Designing a minibinder for a Bacillaceae YbaK domain protein

An exposed strand flanked by charged side chains poses a double problem: a binder has to satisfy the backbone's hydrogen bonds while accommodating the charges around them. This site, on a YbaK/aminoacyl-tRNA synthetase-associated domain-containing protein from Bacillaceae, placed arginines, a lysine and a glutamate near a phenylalanine and a glycine-rich turn.

Target sequence: MREMPEVVESFDYLIRTQFSFDVDEWALSCIMDGLGEQQVNINAYFHSKTNDGTHLVKLVLGSSEAETSQDLQALRRVLRGYGLGFKERQVIQVVKLPAGKSGQLNDLFGALWCELQVESMYLGENTNVFLDTSDIERAIDILSDPVMFVCEKNC

Starting minibinder, 94 residues: GDDDDENAKFWADLIDENKGEIYVEDFGGLDDELDYLEKLLKKKEITFVGAYPDEDNPNWIILEFKSENDNFELVVDSDPEKALQKVIEWAESQ

Predicted structure:
């Protein structure tokens, strides 16, 4: 008799605003100065150099508990001031991950990858995990289900 | 000022006439570019949502777009020809 599929505990979460934009090093440094001048906290930050030599940046603003409209407007103003376009979308902030337990990123990604696209996954304050997915409502359903199954795989 | 308000109205009027799509006829020498942009945005399922002048730079217009999951903002020159070139290049990269 095969064992039951792996089941993990559901996760607590928040919905946050992710900004993403492409930028060179000089402008990125200026944007960070601009946010600092306005005392805007960065809850989570990711960047990667792209094939064309610019940097793709993803940011979540505010505290680990909340963002304000003032936070969001501050970044919008700074980006507009440098003539930069940007994208906003909702992402999931996974909270209250147990300290000292391994495999939590594997559980999160493992629950999602066969159901939807995980566009990016990064860490922020309090080691909270940020998930940018193709289907946020479906991702929420999966992560908040009291019986969360991990996608089948053969490693 | 007043000139950037008129340029923002140019972009906003494209939305109203086309019920959220770009209408490419009768735009004084830019018809081919607008037609190309309209088709490109439709192919990529991006909707043009709004336009307004930048508060701090009178030569800039803010353009808003959206798709199923995303809201976009672009900063473009108030000159429609330059703005359209930038919007087309942006749309091609999406």
């Amino acid at each position: 008799m095969r064992e039951m599929p792996e089941v993990v505990e559901s996760f607590d979460y928040l919905i946050r605003t992710q900004f993403s934009f492409d930028v060179d090093e000089w402008a990125l440094s200026c944007i960070m100065d601009g946010l600092g001048e306005q005392q805007v906290n960065i809850n989570a930050y990711f960047h990667s150099k792209t094939n064309d030599g610019t940097h793709l940046v993803k940011l979540v603003l505010g505290s680990s508990e909340a963002e304000t409209s003032q936070d969001l407007q501050a970044l919008r103003r700074v980006l507009r001031g440098y003539g930069l376009g940007f994208k906003e979308r909702q992402v999931i902030q996974v909270v209250k991950l147990p300290a000292g337990k391994s495999g939590q990123l594997n559980d999160l990604f493992g629950a999602l990858w066969c159901e939807l696209q995980v566009e990016s996954m990064y860490l922020g304050e309090n080691t909270n995990v940020f998930l940018d997915t193709s289907d946020i409502e479906r991702a929420i359903d999966i992560l908040s289900d009291p019986v969360m199954f991990v996608c089948e795989k053969n490693c | 000022g007043d000139d950037d308000d008129e340029n923002a109205k140019f972009w906003a009027d494209l939305i109203d006439e086309n019920k959220g799509e770009i209408y490419v006829e009768d735009f004084g020498g830019l018809d081919d570019e607008l037609d190309y942009l309209e088709k490109l945005l439709k192919k990529k399922e991006i909707t043009f949502v709004g336009a307004y002048p930048d508060e701090d730079n009178p030569n800039w217009i803010i353009l808003e777009f959206k798709s199923e999951n995303d809201n976009f903002e672009l900063v473009v020159d108030s000159d429609p020809e330059k703005a359209l070139q930038k919007v087309i290049e942006w749309a091609e990269s999406q």

All structures and binding outcomes described here were computational predictions, and none was measured.

In the starting model, the binder's third strand paired with the target's strand, with backbone hydrogen bonds from binder N71 to target E88 and from binder E73 to target F86. Binder Y52, I62 and E73 gathered around target R80, on the neighbouring helix. Binder D70 and F72 lay against target K87, while binder W60 and V75 covered the turn around target G83. Each candidate was made by mutating the running best, initially this design, and was compared with it.

1. The first candidate carried D4A and D5E, and it ranked better. Neither position, both in the binder's first helix, held a persistent contact with the target before or after. Alanine and glutamate generally suit a helix better than aspartate, which may have helped, but the interface offered no explanation. Both mutations were carried forward.

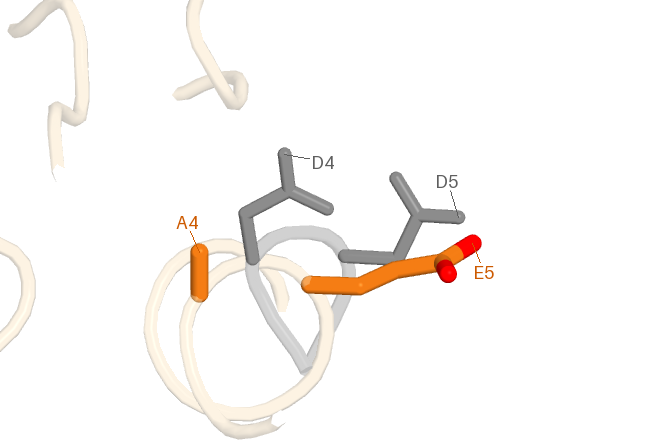
D4A and D5E, with old side chains in gray and new ones in orange; target residues, blue in the close-ups, are too distant to appear here. In every panel, a dashed line is a polar contact in that particular model; the text goes by what most predictions agree on, which may be fewer bonds.

2. N71E, in the binder's third strand, ranked far worse. The asparagine had paired through its backbone with target E88, whereas the mutant could not be placed reliably on the target. Repulsion between the new carboxylate and that of E88 was a plausible cause. The running best kept N71.

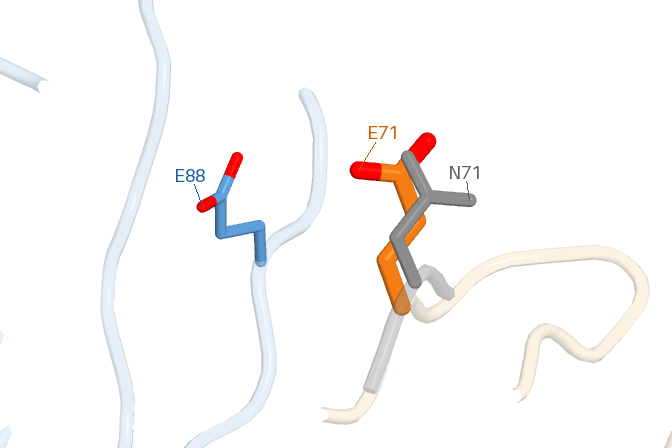
N71E overlaid on the earlier design's pose, beside target E88.

3. With N71R at the same position, the predicted effect was positive. The arginine preserved the backbone hydrogen bond to target E88, and it also rested against that residue and formed a salt bridge with it. It came close to the like charges of target R76 and R80, but the new pairing apparently outweighed that cost. This candidate became the running best.

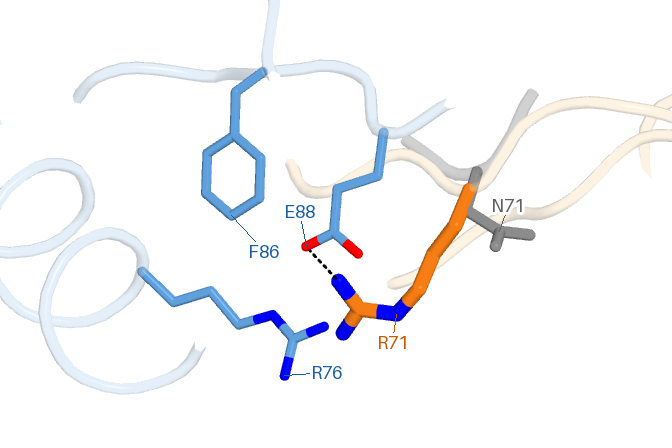
N71R with target R76, F86 and E88.

4. D32E and K43E, both in the binder's second helix, left the ranking essentially unchanged. Neither the old nor the new residues engaged the target in any sustained way, which probably explained why even a charge reversal was tolerated. The pair was not kept.

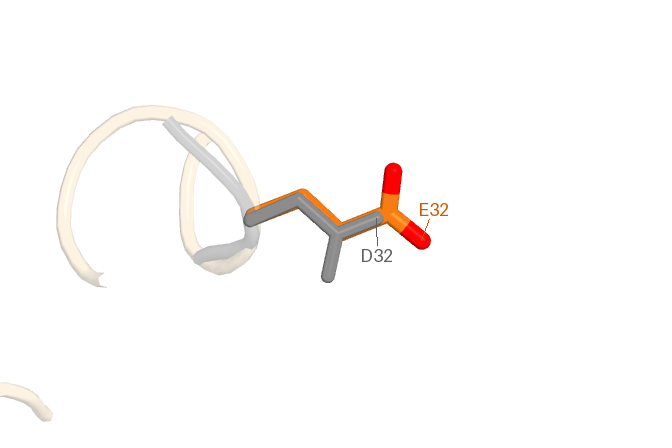
D32E, with no target residue near enough to show.

5. Combining N69D, in the loop before the third strand, with E73D had a negative predicted effect. Binder residue 69 still only grazed target E88, R89 and Q90, and lost a faint contact with target S134. Like the glutamate, D73 formed a salt bridge to target R80 and kept both the backbone bond and the packing with target F86. The shorter acid may have made these contacts with poorer geometry, but the two mutations could not be separated. Neither was retained.

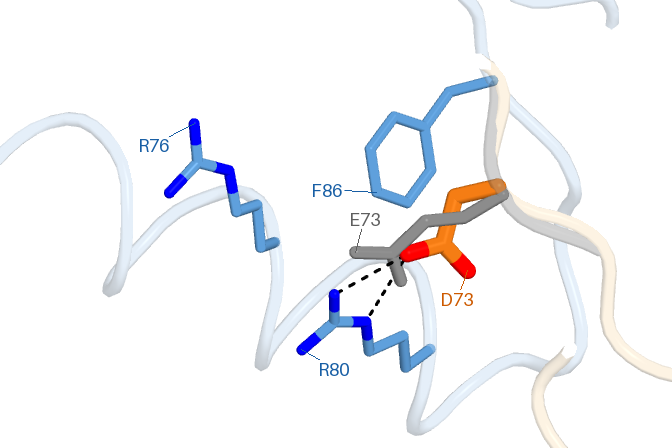
E73D with target R76, R80 and F86.

6. Y52F, I62M and E73R, one in each of the binder's first three strands, ranked far worse together and were discarded. Target R80 had made a hydrogen bond with Y52, a packing contact with I62 and a salt bridge with E73. The candidate gave no dependable binding arrangement. Putting a positive charge where R80 had met an acid seemed the likeliest problem, although the other mutations could have contributed.

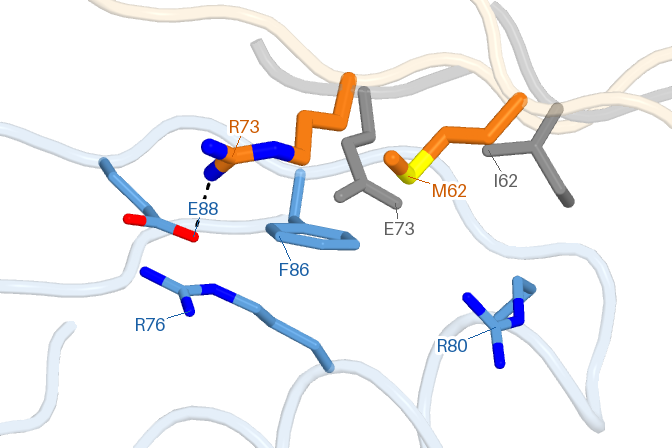
E73R and I62M with target R76, R80, F86 and E88.

7. For F72I, E73R and K86I, the predicted effect was strongly negative. Binder F72 had lain against target K87, and binder K86, in the third helix, had only brushed target G83. Again the model settled on no convincing complex. The mutation shared with the previous candidate was E73R, which added to the suspicion of a charge conflict with target R80. The running best stood.

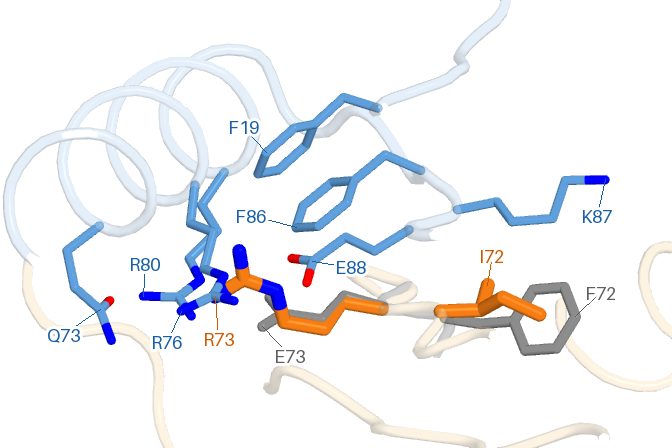
E73R and F72I superimposed on the earlier design's pose, with target residues including R76, R80, F86 and K87.

8. A4S, G50S and Q85E ranked better as a group. They lay in the binder's first helix, first strand and third helix respectively, and none of these positions made a lasting target contact in either form. The contacts therefore did not explain the gain, and no single mutation could be credited. All three entered the running best.

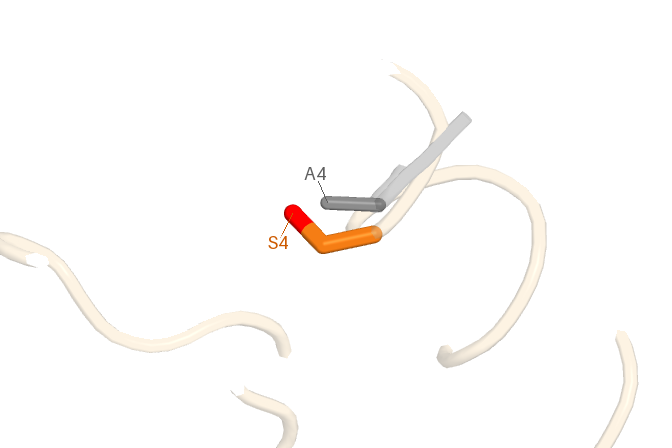
A4S, with no target residue within drawing distance.

9. The candidate with D70E and E73D ranked far worse. In the binder's loop, E70 kept the packing against target K87 and R89 and the salt bridge to R89, and added a bridge to K87. D73 preserved the contacts with target R80 and F86, and binder W60 picked up target Y82. Nothing in these contacts accounted for the drop, though E73D had now appeared in two losing candidates, suggesting that the acid's length mattered. Both mutations were dropped.

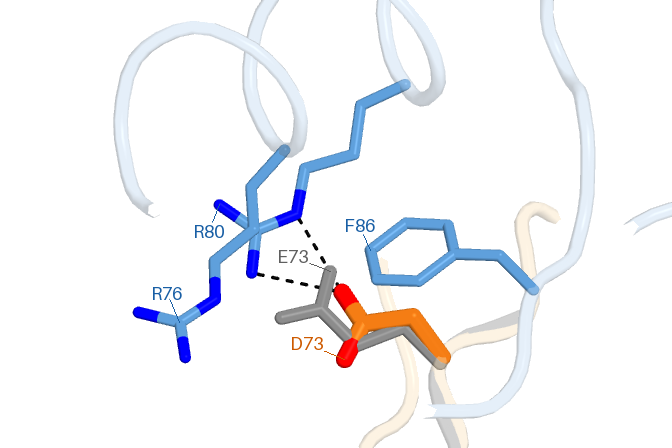
E73D beside target R76, R80 and F86.

10. Y52F, R71E and E73R together had a large negative predicted effect and were not adopted. No trustworthy placement emerged. The mutations removed the hydroxyl of Y52, which had hydrogen-bonded to target R80, and exchanged the charges that had paired with target E88 and R80. The swap preserved the binder's net charge, but presumably left each of those target residues facing a like charge.

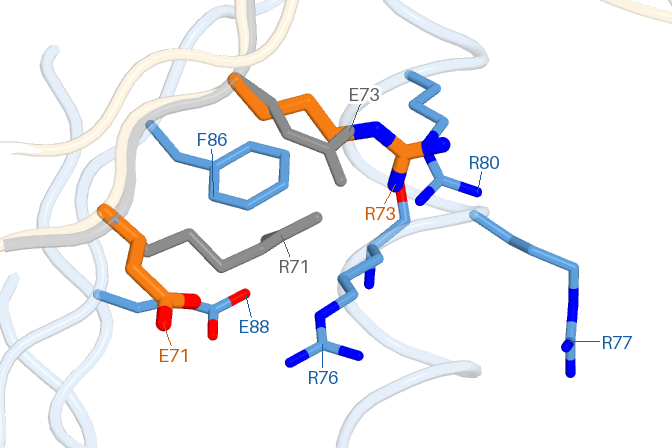
E73R and R71E overlaid on the earlier design's pose, with target R76, R77, R80, F86 and E88.

11. Y52L, alone in the first strand, ranked about the same. The leucine gave up the hydrogen bond to target R80 and found no regular contact in its place. That bond thus appeared dispensable, making Y52F a less likely cause of the losses in candidates 6 and 10. The tyrosine stayed in the running best.

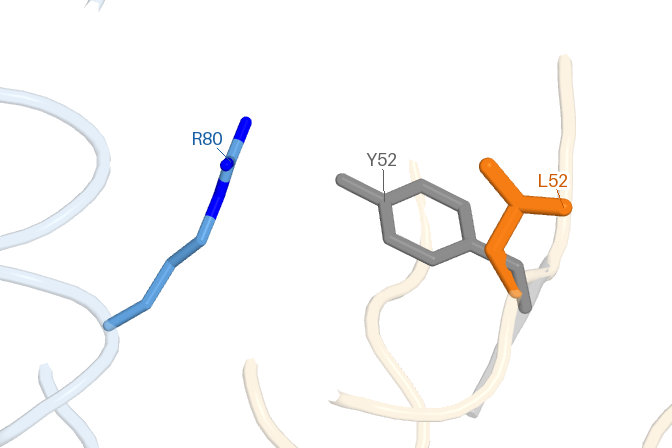
Y52L next to target R80.

12. With W60E and R71L, the design ranked far worse. In the binder's second strand, W60 had covered target G81 and G83, and the glutamate lost that contact. L71 kept the backbone bond to target E88 but neither the packing nor the salt bridge. Glycines leave backbone exposed for a flat ring to lie on, so losing the tryptophan could have mattered as well as losing the charge pair. Neither mutation was kept.

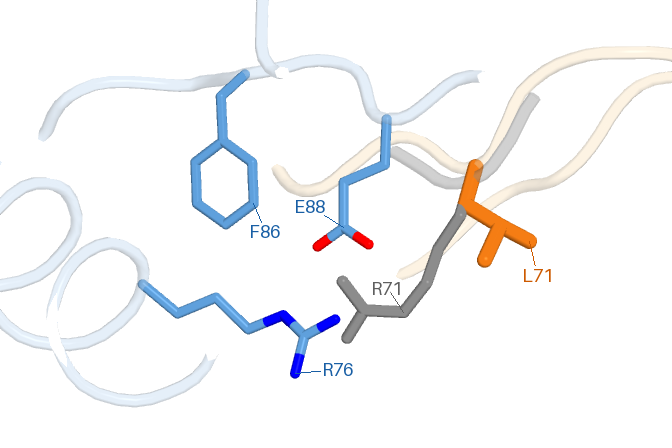
R71L with target R76, F86 and E88.

13. The predicted effect of Y52W with E73W was strongly negative, and the running best was unchanged. W52 made no consistent target contact. W73 retained the backbone bond and packing with target F86, and gained packing and a hydrogen bond with target E88. However, the salt bridge to target R80 was gone, and binder R71, now farther from R80, lost its bridge to E88. The added aromatic surface apparently could not make up for those charge pairs.

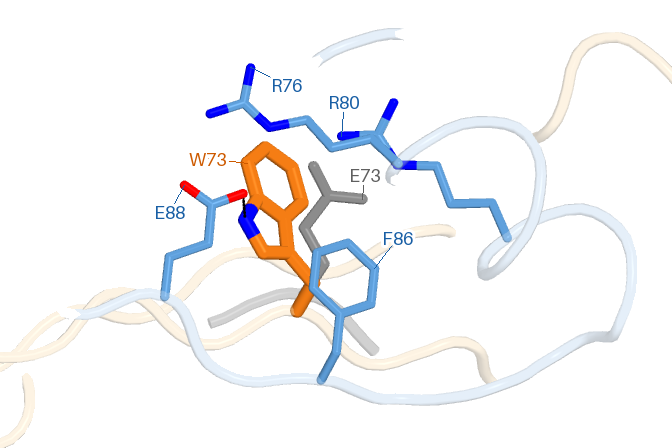
E73W among target R76, R80, F86 and E88.

14. D54V, F72I and E73F ranked far worse in combination. Binder loop residue 54 still only skimmed target R80, and I72 still lay against target K87. F73 kept the backbone bond to target F86 and packed against F86 and E88, but had no charge to offer R80. Binder D70 and R71 lost their packing with target K87 and E88 respectively, while R71 moved away from R80 and binder W60 gained target Y82. The missing salt bridge was again a plausible cause, though not an isolated one. The candidate was set aside.

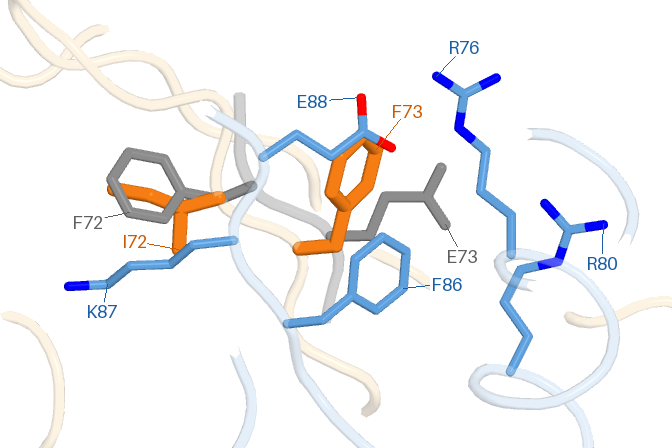
E73F and F72I with target R76, R80, F86, K87 and E88.

15. L40I, D70K and E73R had a strongly negative predicted effect and were also left behind. L40, in the binder's second helix, had made no sustained target contact, whereas D70 and E73 had paired with target R89 and R80. With both acids turned into bases, the binder could not be positioned with confidence, probably because it now repelled those arginines.

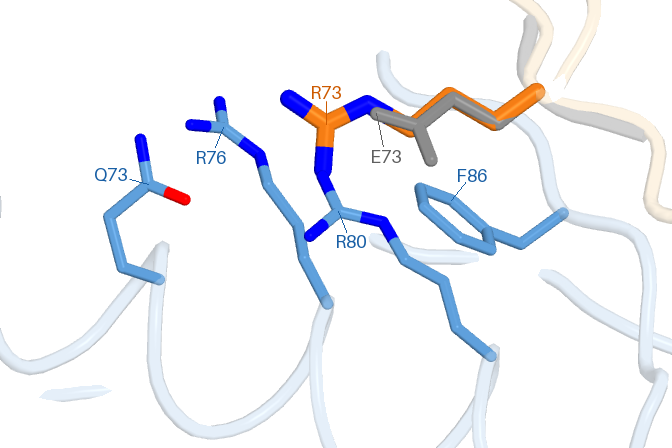
E73R superimposed on the earlier design's pose, with target Q73, R76, R80 and F86.

16. R71E on its own ranked far worse, so the arginine stayed. The backbone bond to target E88 survived, but the packing and salt bridge gave way to neighbouring negative charges. Together with candidates 2 and 3, this suggested that binder position 71 responded mainly to target E88, despite the nearby target R76 and R80.

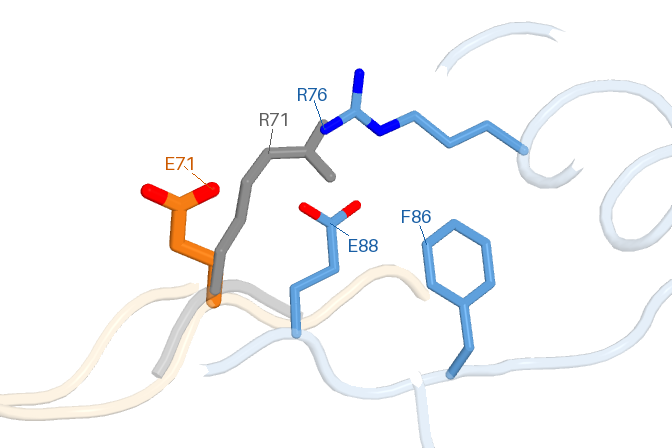
R71E with target R76, F86 and E88.

The best design overall was candidate 8, which ranked far better than the start and had a confidently predicted interface. It differed from the starting sequence by D4S, D5E, G50S, N71R and Q85E.

Final sequence: GDDSEENAKFWADLIDENKGEIYVEDFGGLDDELDYLEKLLKKKEITFVSAYPDEDNPNWIILEFKSENDRFELVVDSDPEKALEKVIEWAESQ

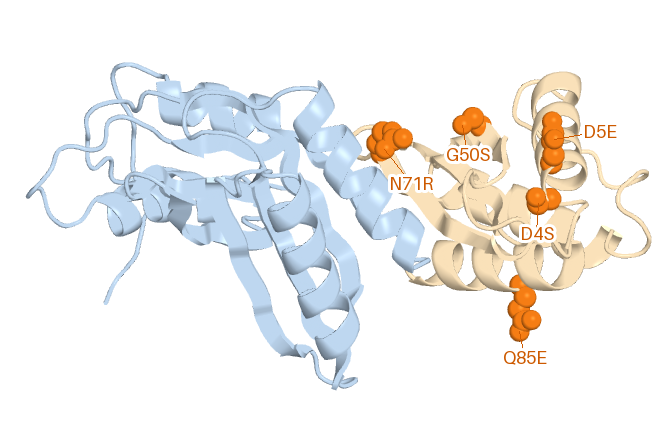
The whole final complex, with the target in pale blue, the binder in pale orange and side chains that differ from the start as orange spheres.

The predictions favored a binder strand paired with the backbone of target F86 and E88, with each charge matched to its local partner. The clearest preference was for arginine at binder position 71, facing target E88. Glutamate at position 73, facing target R80, also appeared important: every candidate that replaced it ranked worse, even with aspartate, although each carried other mutations too. With less direct support, the predictions favored keeping binder D70 against target R89, F72 against target K87, and the broad ring of W60 over target G81 and G83. Binder I62 and V75 supplied nonpolar packing that was never tested separately, while the Y52 hydrogen bond seemed optional. The changes to avoid, on these predictions, were an acid at 71, a basic, aromatic or shortened side chain at 73 and, more tentatively, a base at 70 or an acid at 60.